Q: The target is a carboxymuconolactone decarboxylase-like domain-containing protein from Bacillales.

Target sequence: MRINAEQNLENYRKGIEQLNEHLPNAISEYNRFTGESFEGGEIDRPHKHLMALAISIKDGDEASITYHMDQCVAMECTDQQIYETMVVAAGYGGGSAMSQGVTAGLEILKQLRNR

Starting nanobody, numbered sequentially: QVQLQESGGGLVQAGGSLRLSCAASERLDGSYGVGWFRQGPGKEREFAAAISFSDGRTYYADSVKGRFTISRDNDKNTVYLQMNSLKPDDTAVYYCAANFVFFYYLTTGEKSYQYWGQGTQVTVSS

A: All structures and binding effects here are computed estimates that only experiments could confirm.

Q: What does swapping the binder's serine 112 to tryptophan, in CDR3, do?

A: It is predicted to be deleterious. Neither this candidate nor the starting design docks reliably, so contacts cannot explain why.

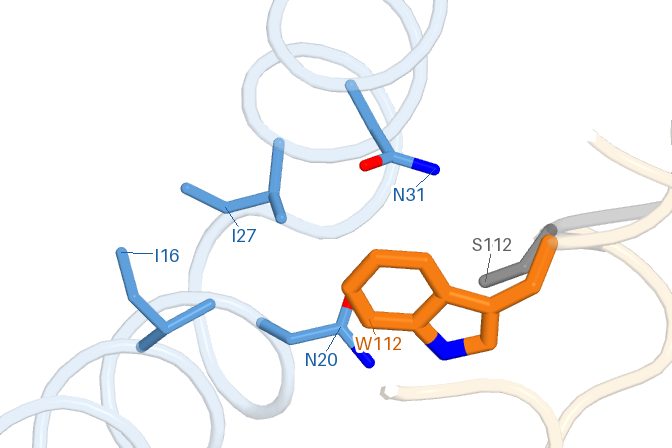
Serine 112 to tryptophan, with the old binder overlaid on the new pose: old side chain gray, new orange, and target Ile16, Asn20, Ile27 and Asn31 blue. Throughout, dashed lines are the polar contacts of just the one model drawn; only those that persist from model to model count as bonds in the text.

Q: What about changing both phenylalanine 100 and phenylalanine 102 to aspartate in CDR3?

A: The calculation disfavors the pair. Two hydrophobic rings become negative charges, but with the binding arrangement still uncertain, the cause is unclear.

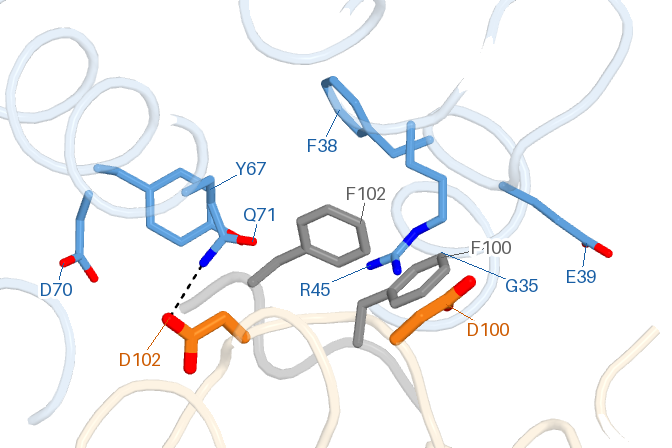
Phenylalanines 100 and 102 to aspartate, with target Phe38, Arg45 and Tyr67.

Q: And tyrosine 105 to phenylalanine, glycine 109 to asparagine and lysine 111 to arginine, all in CDR3?

A: This candidate outperforms the start in silico and becomes the current lead. A well-defined interface appears, with Phe105 against target Ile16, Glu17, Asn20 and Ile27. Binder Asn109 hydrogen-bonds to target Ser28, while Arg111 forms a salt bridge with target Glu29 and a backbone hydrogen bond to Arg32. Hydrophobic and polar anchors may together settle the loop, though no single swap can be credited.

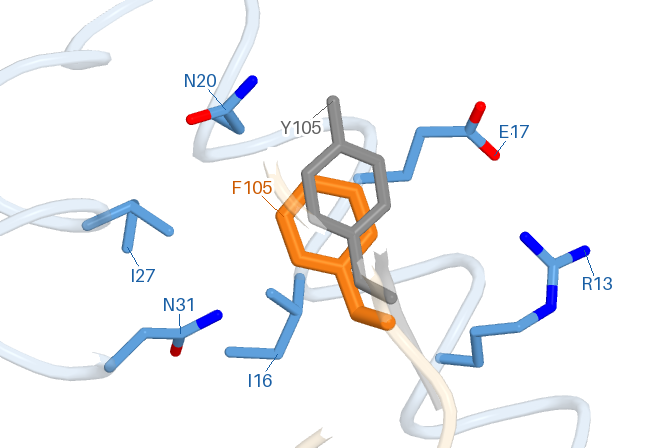
Tyrosine 105 to phenylalanine, with target Ile16, Glu17, Asn20 and Ile27.

Q: How do tyrosine 104 to glycine, asparagine 109 to serine and glutamine 114 to tyrosine fare in that loop?

A: They underperform the current lead in silico. Binder Tyr104 lies against target Leu9, Arg13 and Tyr67 and hydrogen-bonds to Asp70 and Gln71, whereas glycine only grazes Arg13. Binder Ser109 and Tyr114 keep some of their predecessors' contacts, making the missing ring the likeliest cause.

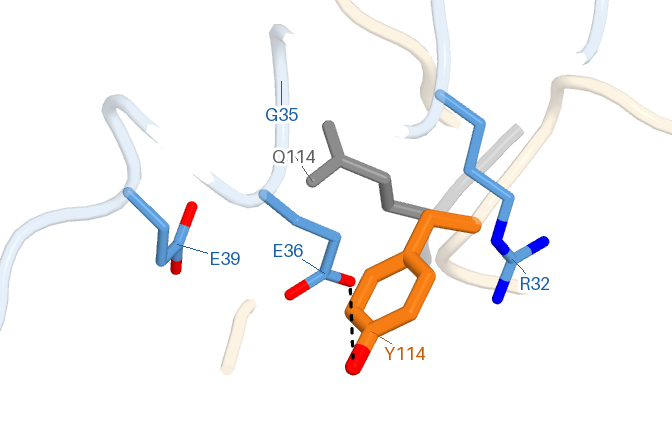
Glutamine 114 to tyrosine, with target Arg32, Gly35 and Glu36.

Q: What about phenylalanine 103 to isoleucine with tyrosine 104 to phenylalanine?

A: These CDR3 swaps are predicted to be deleterious, and the docking becomes uncertain. In the current lead, Phe103 rests against target Tyr12, Ala63, Ser64 and Tyr67. Branched isoleucine may fit there poorly, and binder Phe104 lacks the hydrogen-bonding hydroxyl.

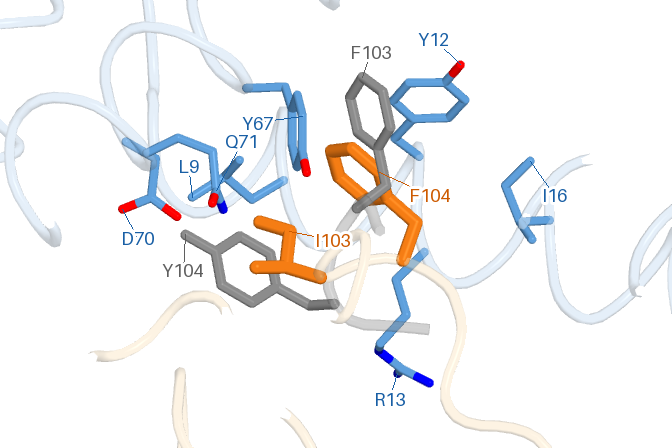
Phenylalanine 103 to isoleucine and tyrosine 104 to phenylalanine, with target Tyr12, Tyr67 and Asp70.

Q: And serine 54 to arginine, in CDR2?

A: The calculation favors it, and it joins the current lead. Serine makes no lasting contact, while the long, positive arginine forms salt bridges with target Glu6 and Asp70. These probably outweigh repulsion from nearby target Arg115.

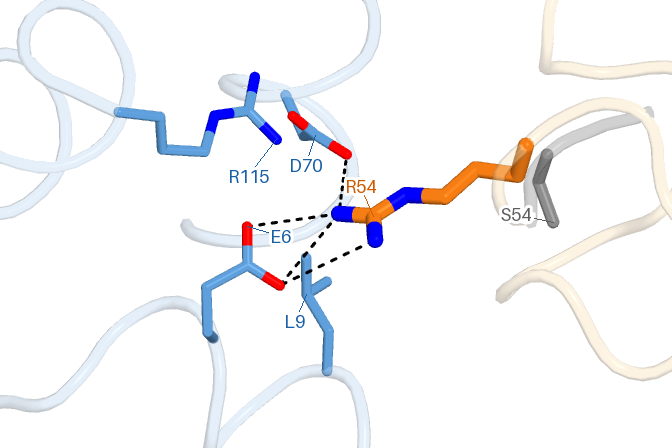
Serine 54 to arginine, with target Glu6, Asp70 and Arg115.

Q: What follows from arginine 54 to methionine, phenylalanine 103 to aspartate and glutamine 114 to histidine?

A: The combination is predicted to be strongly deleterious, with no dependable placement on the target. Methionine cannot form salt bridges, aspartate brings charge to a largely hydrophobic patch, and histidine replaces a glutamine touching target Arg32 and Gly35. Any of these could contribute.

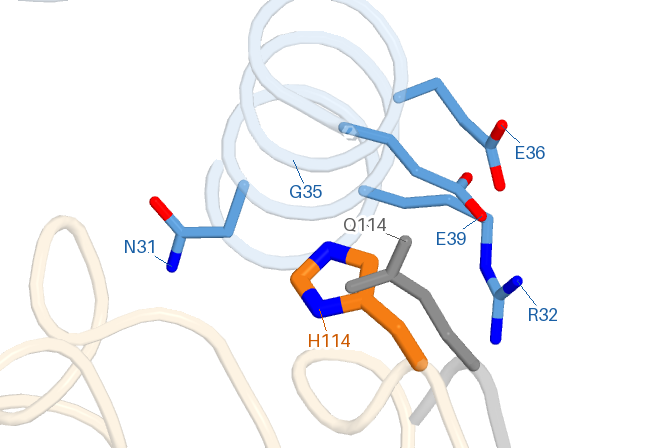
Glutamine 114 to histidine, with target Arg32, Gly35 and Glu39.

Q: What about reverting asparagine 109 to glycine and arginine 111 to lysine?

A: That underperforms by a wide margin in silico. Glycine loses contact with target Ser28. Lysine, though still positive, loses the salt bridge to target Glu29 and the backbone bond to Arg32. Arginine's reach may matter, and glycine may also loosen the loop.

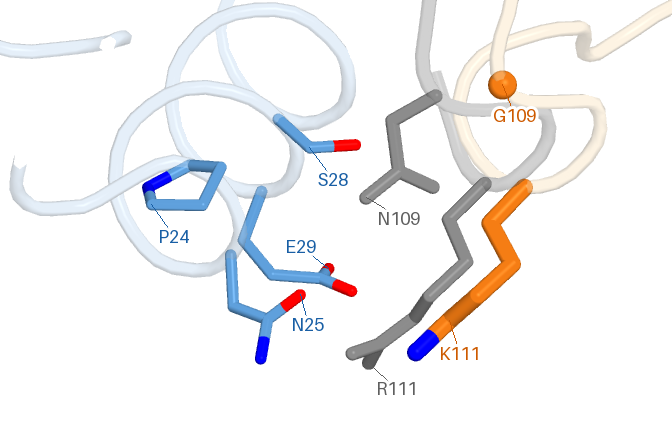
Asparagine 109 to glycine and arginine 111 to lysine, with target Ser28 and Glu29.

Q: How about tyrosine 59 to asparagine in CDR2, with phenylalanine 105 to tyrosine?

A: The pair is disfavored by the calculation. Binder position 59 loses only a faint contact with target Arg13. Binder Tyr105 gains a hydrogen bond to target Asn20 but loses the Ile27 contact and a backbone bond to Asn31, suggesting that a hydroxyl suits this partly hydrophobic patch poorly.

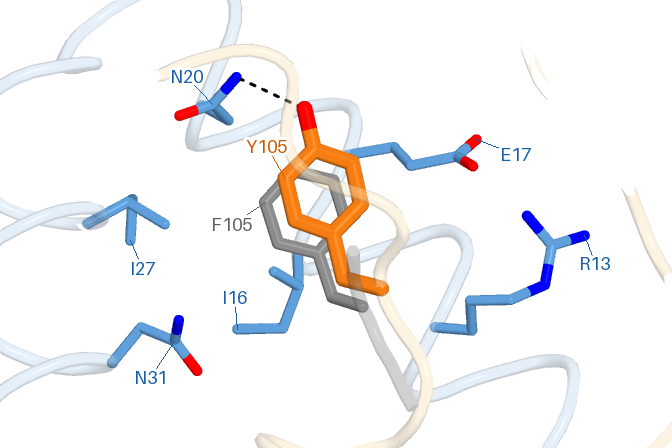
Phenylalanine 105 to tyrosine, with target Asn20, Ile27 and Asn31.

Q: What does tyrosine 104 to phenylalanine do alone?

A: It is predicted to be deleterious. The ring still meets target Leu9 and Tyr67, but the hydrogen bonds to Asp70 and Gln71 vanish, so this hydroxyl appears useful.

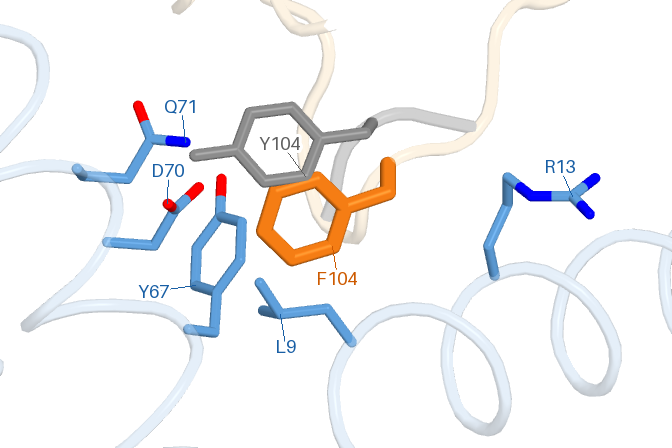
Tyrosine 104 to phenylalanine, with target Leu9, Tyr67, Asp70 and Gln71.

Q: And serine 52 to arginine, arginine 54 to tyrosine and glutamine 114 to asparagine?

A: The calculation strongly disfavors this candidate and cannot place it reliably. Binder Ser52, in CDR2, has no stable partner, and arginine there apparently fails to substitute for Arg54's salt bridges. The shorter Asn114 might also fall short of target Arg32 and Gly35.

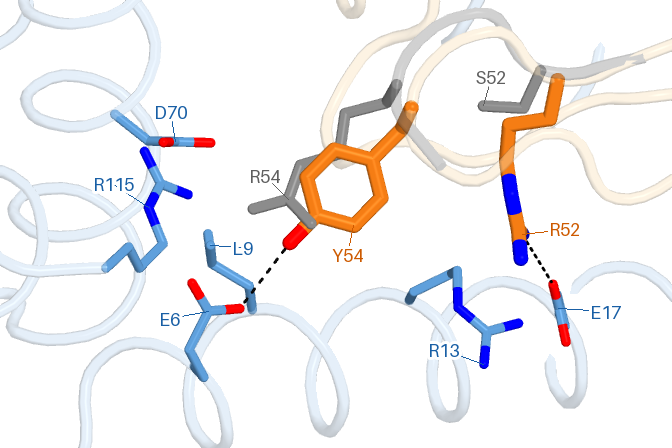
Serine 52 to arginine and arginine 54 to tyrosine, with target Glu6, Arg13 and Asp70.

Q: What about tyrosine 104 to glycine, glutamate 110 to glutamine and glutamine 114 to proline, in CDR3?

A: They underperform in silico. Glycine gives up the bonds to target Asp70 and Gln71, and proline only brushes target Arg32. Binder position 110 has no steady partner either way. The losses seem to outweigh new CDR1 contacts with target Met75 and Glu76.

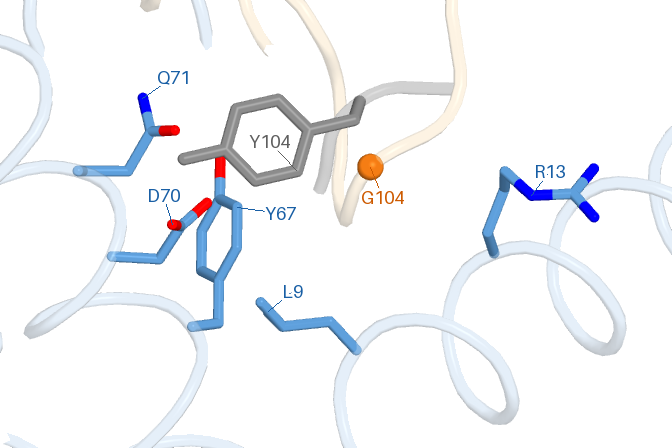
Tyrosine 104 to glycine, with target Arg13, Tyr67, Asp70 and Gln71.

Q: How do asparagine 99 to glutamine and threonine 107 to asparagine fare, also in CDR3?

A: They are predicted to be beneficial, and both enter the current lead. Binder Thr107 only skims target Asn31, whereas asparagine's amide hydrogen-bonds to both Asn20 and Asn31. That plausibly explains the gain, although binder position 99, without steady contact before or after, could act indirectly.

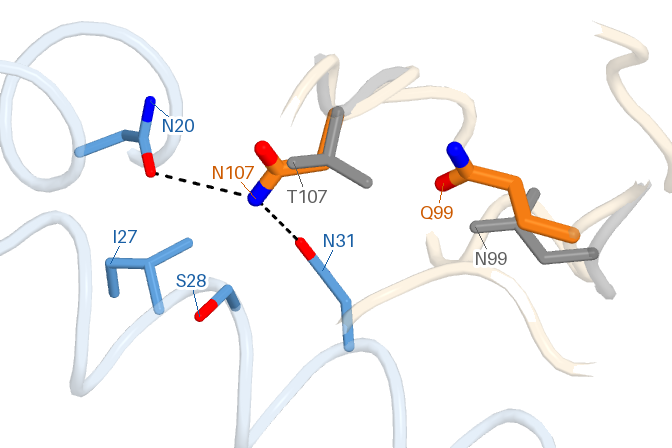
Asparagine 99 to glutamine and threonine 107 to asparagine, with target Asn20 and Asn31.

Q: And valine 101 to leucine with tyrosine 115 to histidine, in the same loop?

A: The calculation favors this candidate, making it the current lead. Either residue at binder position 101 only grazes target Tyr67, and histidine keeps tyrosine's hydrogen bond to target Glu39 with less packing. These contacts do not explain the gain, though elsewhere binder Phe105 picks up target Arg13.

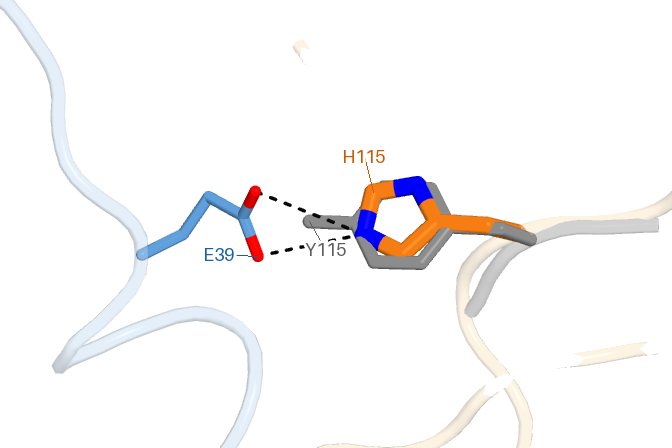
Tyrosine 115 to histidine, with target Glu39.

Q: What about phenylalanine 102 to serine with tyrosine 104 to valine?

A: Together they are predicted to be strongly deleterious. Binder Phe102 nestles among target Tyr30, Thr34, Phe38 and Tyr67, and serine trades that for hydrogen bonds to Asn31 and Thr34. Valine still meets target Leu9 but loses Tyr67, Asp70 and Gln71. The new bonds seem a poor substitute for two rings.

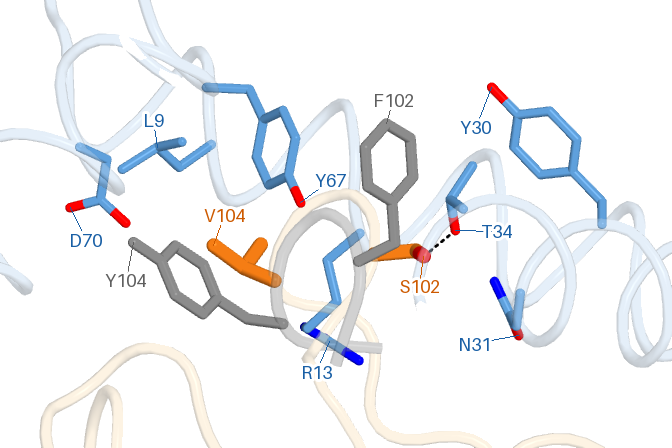
Phenylalanine 102 to serine and tyrosine 104 to valine, with target Tyr30, Thr34 and Tyr67.

Q: And phenylalanine 105 to tryptophan?

A: It is predicted to be roughly neutral, so the current lead keeps phenylalanine. The larger ring retains the same neighbors and adds target Ile27, but binder Asn107 loses its bond to target Asn20. Gains and losses may cancel.

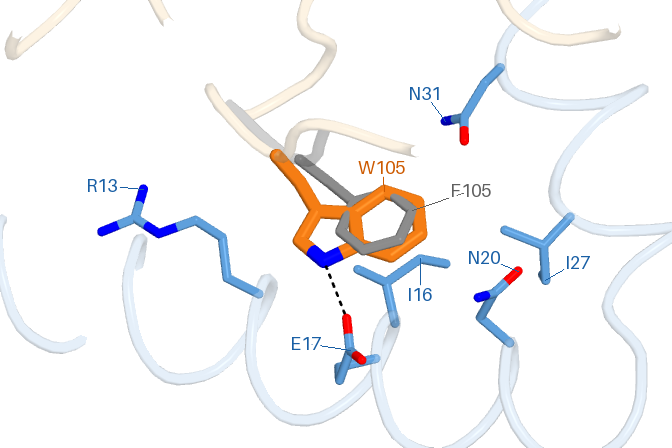
Phenylalanine 105 to tryptophan, with target Ile16, Asn20 and Ile27.

Q: Which design is best overall?

A: The current lead, which far outperforms the start in silico. It carries the new residues Arg54, Gln99, Leu101, Phe105, Asn107, Asn109, Arg111 and His115, and its interface is modelled with confidence.

Final sequence: QVQLQESGGGLVQAGGSLRLSCAASERLDGSYGVGWFRQGPGKEREFAAAISFRDGRTYYADSVKGRFTISRDNDKNTVYLQMNSLKPDDTAVYYCAAQFLFFYFLNTNERSYQHWGQGTQVTVSS

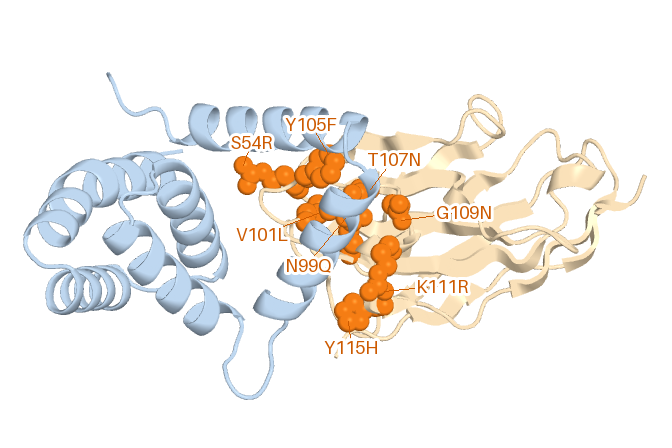
The final complex, with the target pale blue, the binder pale orange and side chains that differ from the start as orange spheres.

Q: What does this target want from a binder?

A: The predictions favor an aromatic CDR3 against the target's helices. Binder Phe102 and Phe103 cover the hydrophobic surface around target Tyr67, and binder Tyr104 adds a hydroxyl for target Asp70 and Gln71. Position 105 of the binder accepts phenylalanine or tryptophan.

Around that core, they favor matched polar groups: binder Arg54 for target Glu6 and Asp70, binder Arg111 for target Glu29, and asparagines at 107 and 109 for target Asn20, Asn31 and Ser28. Binder Gln114 and His115 both hydrogen-bond to target Glu39.

They disfavor making the core rings small or acidic, removing the hydroxyl at 104 and replacing either arginine. Single swaps support Arg54, Tyr104 and the tolerance at 105, while the other preferences are inferred from combined swaps and contacts.